A leucine flanked by threonine and arginine, on a strand whose backbone is open to pairing, marks this site on small ribosomal subunit protein uS10. The binder is a 68-residue minibinder. Every structure and outcome here is a computational prediction, and none comes from an assay.

Target sequence: MNTKVEGKGEPEIQQQMNRIRVTLNSPDVKKLEKVCSDLIRAAKENAVQVNGPVRMPTKTLRITTRKTPCGEGSKTWDRFQMRIHKRIIDLKSTSEIVKKITAIGISPGVDIEFTIANS

Starting binder: GELRLSPRLLRIILRRVLEAMNPGEKNDDYYLDNRVVVVYEGNRINVVIYGDKGPLFIIFEFEEDEHQ

The predicted pose of the binder on its target:
């Protein structure tokens, strides 16, 4: 309530800064690293305080599959391994800037989750 | 801890599994149009996809990492 500065068609927007944690998971490490790099670059271009990427332990996913009897062929189980890579990026930014940054980083092969970790 | 996959991550993983099972074949997103049942059992996730080609059973197991 202490500002009386007028904005003629371009008012100054008062923004609430939030601590936002971006969790990225993907089986494709190359896409994951590219998304992380793009996200960090976009954050720096918008003067957003950014920490990371922090590499979390890679989890190995053992996958067992079986086709049903309605398919012909072997009745055996097939087994695969897939590595799920995880990165953490922390941002201190407004919600508007985060929406802008995340739109740049969208990739169909990378899961991105956002959590607000205020204080 | 409890093993959970977000819907988006699960979709990404399932697509890669289907591609691995049928390399070089045209895979559609039939799991998006079909009934999917997910059951969590400790370190295992049991997924059953019910579709026109019959049920597909997929079991995911994560290695437990207790040193982190």
């Amino acid at each position: 309530m202490n500002t009386k500065v007028e904005g003629k068609g371009e008012p100054e927007i008062q923004q609430q800064m939030n601590r936002i944690r971006v969790t990225l998971n993907s089986p494709d490490v190359k896409k994951l690293e590219k998304v992380c790099s793009d996200l960090i670059r976009a954050a720096k271009e918008n003067a957003v305080q950014v920490n990371g990427p922090v590499r979390m332990p890679t989890k190995t996913l053992r996958i067992t599959t079986r086709k049903t009897p309605c398919g012909e062929g072997s009745k055996t189980w097939d087994r695969f391994q897939m590595r799920i890579h995880k990165r953490i990026i922390d941002l201190k930014s407004t919600s508007e800037i985060v929406k802008k940054i995340t739109a740049i980083g969208i990739s169909p092969g990378v899961d991105i989750e956002f959590t607000i970790a205020n204080s | 801890g409890e093993l959970r996959l977000s819907p988006r991550l699960l979709r990404i993983i399932l697509r890669r599994v289907l591609e691995a099972m049928n390399p070089g074949e045209k895979n559609d997103d039939y799991y998006l149009d079909n009934r999917v049942v997910v059951v969590y059992e400790g370190n295992r996730i049991n997924v059953v996809i019910y579709g026109d080609k019959g049920p597909l059973f997929i079991i995911f197991e994560f290695e437990e990492d207790e040193h982190q």

The binder's third strand pairs with the target strand that carries this leucine, L61, while its first helix lies across target P27, I63, F80, M82, I84 and D111. Each variant is made from the running best, initially the starting binder, and compared with it. All swaps are in the binder, as are all residues not marked as the target's.

Problem: If you try R16->Y in the binder, what predicted outcome for binding would you anticipate?

Solution: Essentially no change. On the helix, arginine rests against target P27 and M82. Tyrosine keeps only the proline contact, and F57 loses touch with target W77. Neither loss seems to cost much, but the swap is not kept.

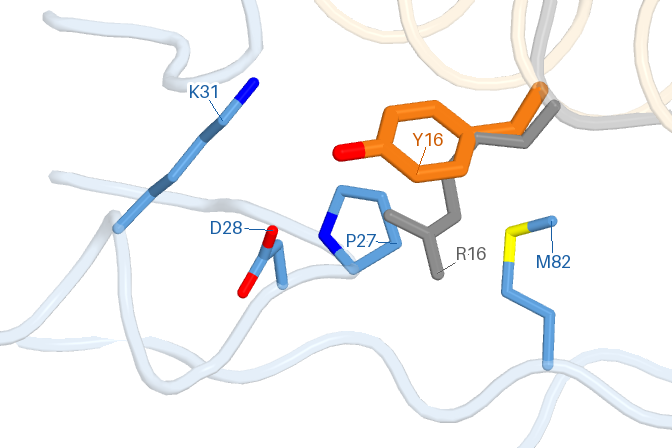
R16->Y near target P27, D28 and M82, with the old side chain gray, the new one orange and target residues blue. These views use one predicted model apiece and draw its polar contacts as dashes; some don't hold up in repeat predictions, and the text doesn't count them.

Problem: Is the F62->E variant a weaker or stronger partner for the target?

Solution: Far stronger, by prediction, and it becomes the running best. Phenylalanine at the end of the third strand touches target K59 and L61, whereas glutamate touches only the lysine. Target L61 trades its contacts with I13 and F60 for one with L3, while L9 gains target I84 and E63 gains target Q81. An acid suits a neighbouring lysine, but no salt bridge is modelled, so the benefit may come from removing a bulky ring and letting the interface resettle.

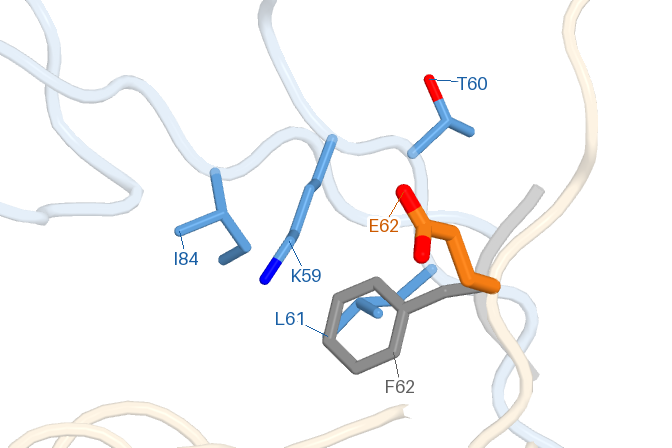
F62->E beside target K59, T60, L61 and I84.

Problem: Claim: with E62 in place, the R16->Y variant is a better binder than the running best. Agree or disagree?

Solution: Disagree; predicted binding is about equal. Here arginine forms a salt bridge with target D28. Tyrosine offers a hydrogen bond instead and still covers target P27 and M82, apparently an even trade. R16 stays.

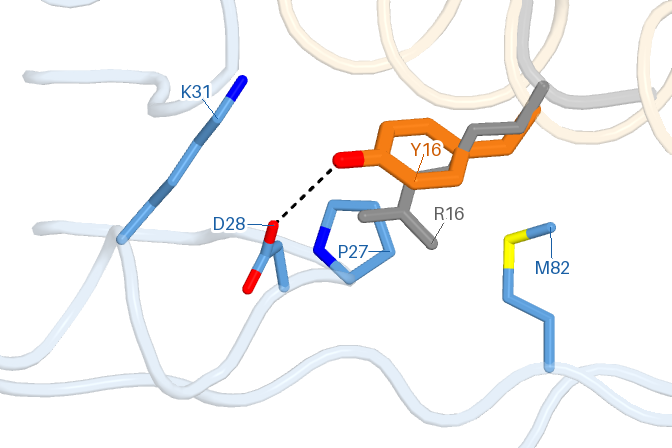
R16->Y among target P27, D28, K31 and M82.

Problem: Will M21->E, F57->L and I59->R together let the binder engage the target more strongly?

Solution: No, about as strongly in the model, so none is kept. At the helix end, E21 gains a hydrogen bond to target T65, but gives up methionine's packing against target K67 and brings negative charge close to target D78. These effects may cancel. On the strand, L57 and R59 preserve the backbone hydrogen bonds to target R66 and T64, which need no particular side chain.

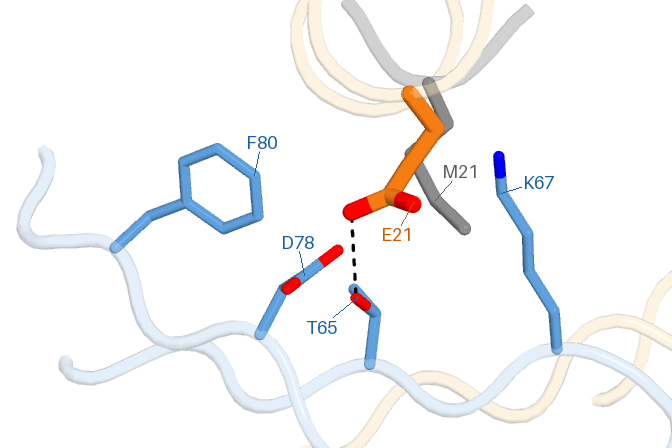
M21->E with target T65, K67, D78 and F80.

Problem: Does E61->G make this a better binder?

Solution: No, it is predicted to be a far worse one, and E61 stays. Glycine retains the strand's backbone bond with target R62 but cannot form glutamate's salt bridge to it. E63 also loses its packing against target Q81. The missing charge pair probably matters, and glycine's flexibility may further loosen the strand.

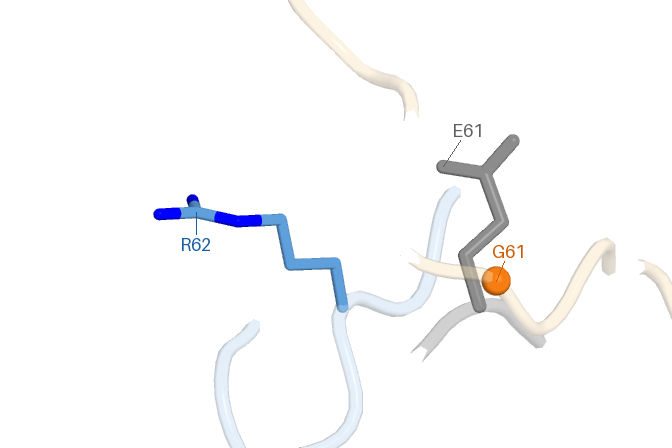
E61->G opposite target R62.

Problem: I only have budget for variants that improve binding. Does A20->R qualify?

Solution: It qualifies; predicted binding goes up, and R20 joins E62 in the running best. Just before this swap, the helix alanine has no lasting contact with the target. Arginine reaches target F80, and laying a long side chain against that aromatic ring plausibly explains the gain.

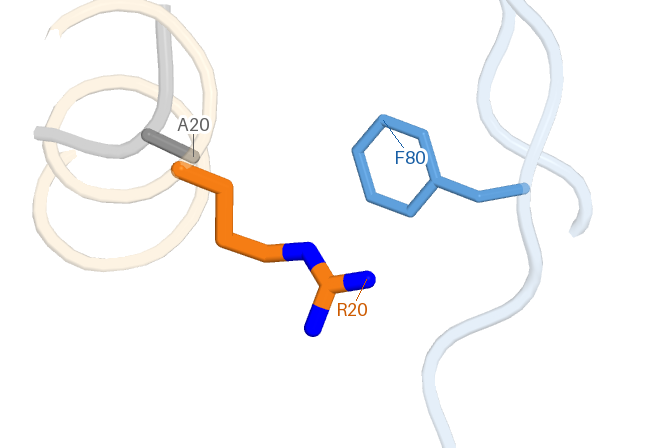
A20->R next to target F80.

Problem: If you try I13->F, F57->Y and F60->Y together, what outcome would you anticipate?

Solution: A steep predicted decline, so all are dropped. Beforehand, I13 on the helix sits against target M82 and I84, while on the strand F60 meets target I63 and F57 pairs with target R66. The variant cannot be placed reliably on the target, so its contacts are unknown. Larger side chains may overcrowd the hydrophobic patch, but no single swap can be blamed.

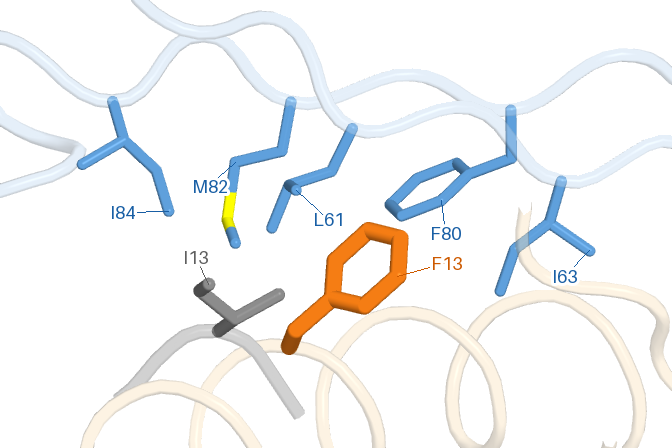
I13->F amid target L61, I63, F80, M82 and I84.

Problem: Is the variant with F57->L alone a weaker or stronger partner?

Solution: Apparently neither, in the prediction, and F57 stays. Phenylalanine's backbone pairs with target R66, while the leucine variant has a backbone hydrogen bond with target T65 instead. The ring itself seems to contribute little.

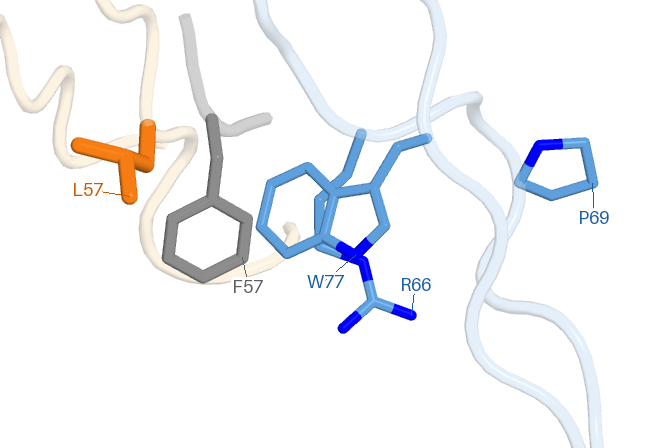
F57->L near target R66, P69 and W77.

Problem: Claim: the variant with R8->K, P55->I and E62->L binds better than the running best. Agree or disagree?

Solution: Disagree; it is computed to be about equal, and is set aside. On the helix, K8 keeps arginine's contact with target D111 and adds a hydrogen bond to the backbone of target V110. I55, which has the amide hydrogen proline lacks, extends strand pairing to target T68, though E63 stops packing against target Q81. L62, like glutamate, touches only target K59, hinting that position 62 can do without a negative charge, unless the other swaps mask a cost.

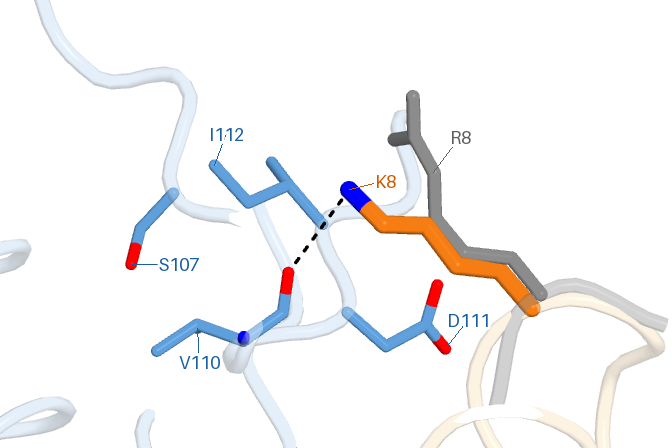
R8->K beside target S107, V110, D111 and I112.

Problem: Will V37->P, F57->E and I59->R let the binder engage the target more strongly?

Solution: No, less strongly by prediction, and none carries forward. E57 and R59 keep their backbone pairing and both reach target W77, while M21 loses its backbone hydrogen bond with target K67. Position 37 has no consistent target contact either way. Proline there may disturb the binder's first strand, though this variant does not isolate the cause.

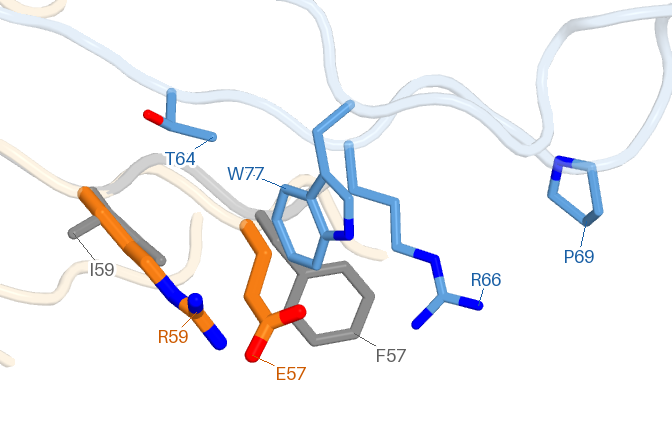
F57->E and I59->R with target T64, R66, P69 and W77.

Problem: Does combining R8->P, R15->E and K53->T make this a better binder?

Solution: No, modelled binding is hardly different, and the running best stands. On the helix, P8 only grazes target D111, where arginine rests more fully, and E15 loses a faint contact with target P108. In a loop, T53 newly brushes target T68. These contacts appear to count for little.

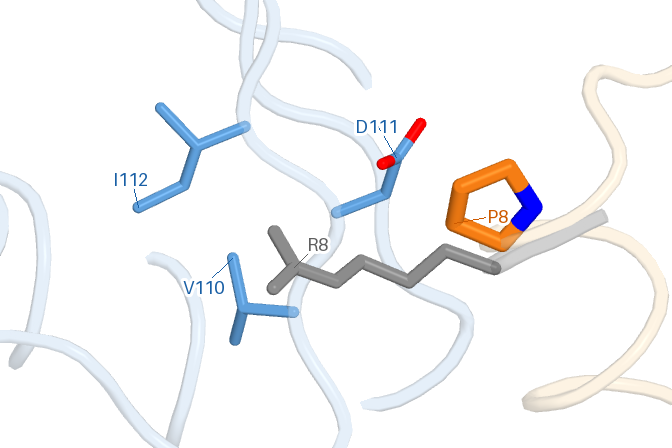
R8->P near target V110, D111 and I112.

Problem: My budget covers only variants that improve binding. Does F57->Q qualify?

Solution: It doesn't; predicted binding is flat, so F57 remains. Glutamine holds the same backbone bond with target R66, although M21 loses its backbone bond with target K67. As with leucine, position 57 seems to work mainly through its main chain.

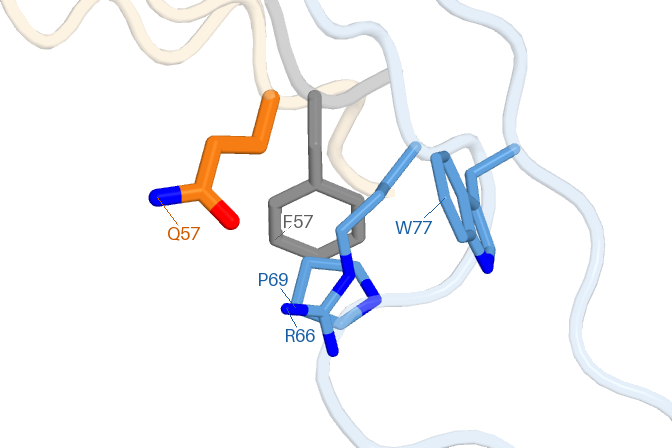
F57->Q alongside target R66, P69 and W77.

Problem: If you try E63->Y, what would you anticipate for binding?

Solution: Essentially no predicted change, and E63 stays. Just past the third strand, glutamate makes a salt bridge with target R62 and a hydrogen bond to target Q81. Tyrosine loses both, but keeps the backbone bond with target T60 and adds packing against it, while P55 gains a backbone bond with target T68. The new contacts may offset the lost ones.

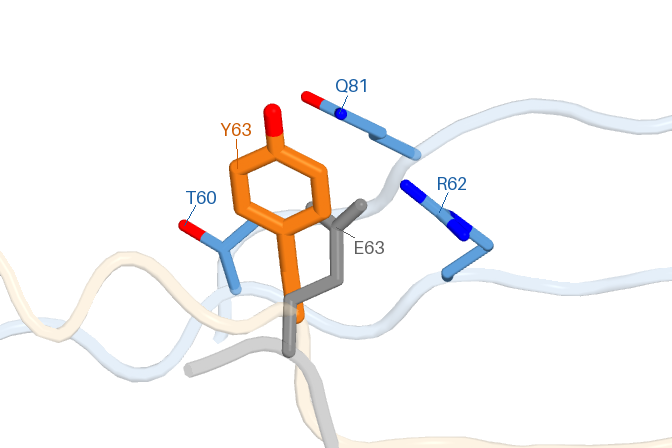
E63->Y with target T60, R62 and Q81.

Problem: Is the E62->Y variant a weaker or stronger partner for the target?

Solution: Weaker, the prediction suggests, so E62 is retained. Tyrosine reaches beyond target K59 to target L61, I13 returns to that leucine, and E63 loses its hydrogen bond and packing with target Q81. This resembles the arrangement with F62, supporting the inference that an aromatic ring here holds the interface in a less favorable fit.

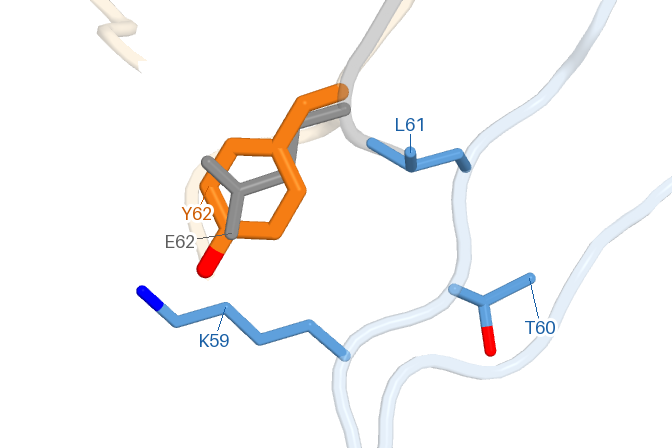
E62->Y beside target K59, T60 and L61.

Problem: Claim: the M21->L variant is a better binder than the running best. Agree or disagree?

Solution: Disagree; the two are predicted to be about equal, and M21 stays. Leucine still touches target T65 but gives up methionine's packing and backbone bond with target K67. Elsewhere, F57 gains target P69 and E63 no longer packs against target Q81. The helix end appears to tolerate this reshuffling.

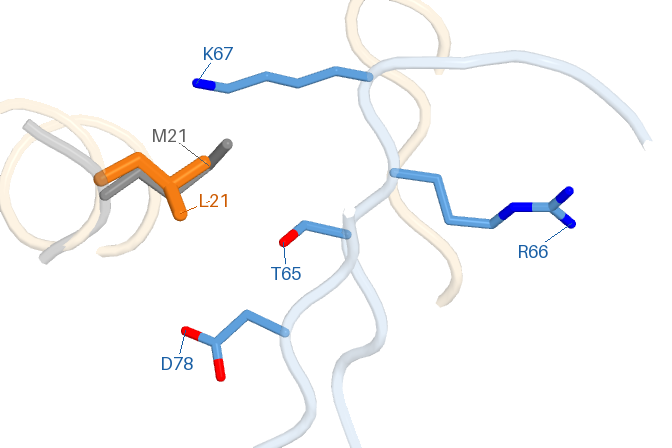
M21->L among target T65, R66, K67 and D78.

Problem: Will F60->N let the binder engage the target more strongly?

Solution: No, far less strongly in the model, and the swap is discarded. Phenylalanine in mid-strand lies against target I63. Asparagine loses that contact and makes a backbone bond with target R62 as the binder shifts. L56 replaces F57 as the partner of target R66, and M21 lets go of target K67. A small polar side chain probably cannot anchor the strand on this hydrophobic patch, so the pairing slips.

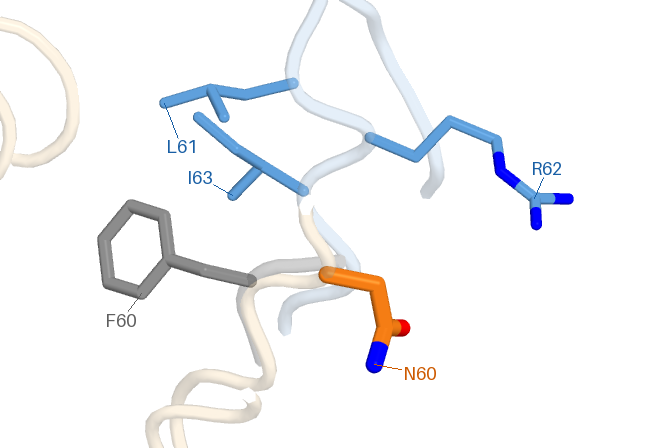
F60->N opposite target L61, R62 and I63.

Problem: Do I13->V, N22->Y and F60->I together make this a better binder?

Solution: Yes, they are predicted to, and the variant becomes the running best. On the helix, V13 keeps target M82 and exchanges target I84 for target L61. On the strand, I60 keeps target I63 and also gains that leucine. In the loop after the helix, Y22 lies against target K67, which asparagine only skims. M21 adds a contact with target D78, and P55 a backbone hydrogen bond with target T68. Smaller branched side chains may fit the patch more neatly, but the credit belongs to the swaps as a group.

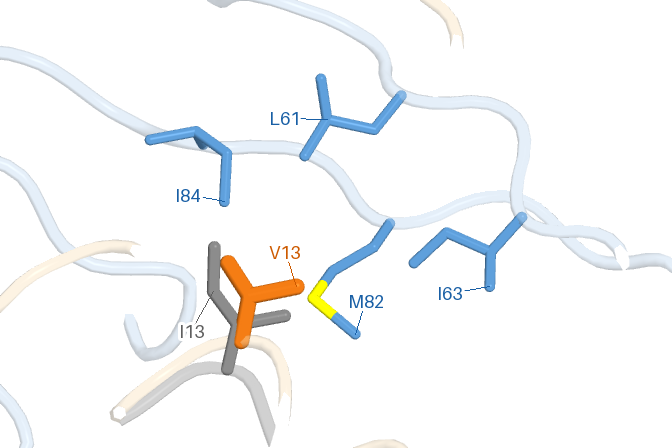
I13->V amid target L61, I63, M82 and I84.

The best design overall carries F62->E, A20->R, I13->V, N22->Y and F60->I. It is predicted to bind far better than the start, and its interface is modelled with confidence.

Final binder: GELRLSPRLLRIVLRRVLERMYPGEKNDDYYLDNRVVVVYEGNRINVVIYGDKGPLFIIIEEEEDEHQ

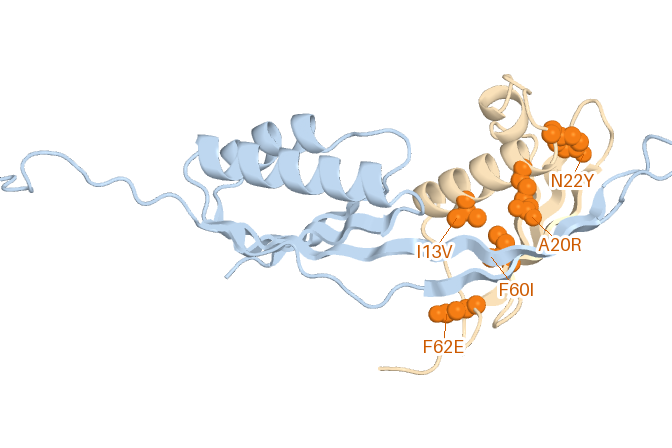
The final complex, with the target pale blue, the binder pale orange and side chains that differ from the start as orange spheres.

For this target, the predictions favor a binder whose positions 57, 59, 61 and 63 pair through the backbone with target R66, T64, R62 and T60. Along that stretch, they favor glutamate at 61 to bridge to target R62, a hydrophobic side chain at 60 against target I63, and a non-aromatic residue such as glutamate at 62. On the helix, aliphatic residues at 9, 12, 13 and 17 cover the target's hydrophobic surface, and arginine at 20 reaches target F80 and, in the final design, forms a salt bridge with target D78. V13, Y22 and I60 are favored as a set.

Positions 8, 16, 21, 57 and 63 appear more forgiving. The predictions argue against glycine at 61, asparagine at 60 and aromatic rings at 62. Less certainly, because those swaps come with others, they also discourage extra bulk at 13 and 60 and proline in the binder's first strand.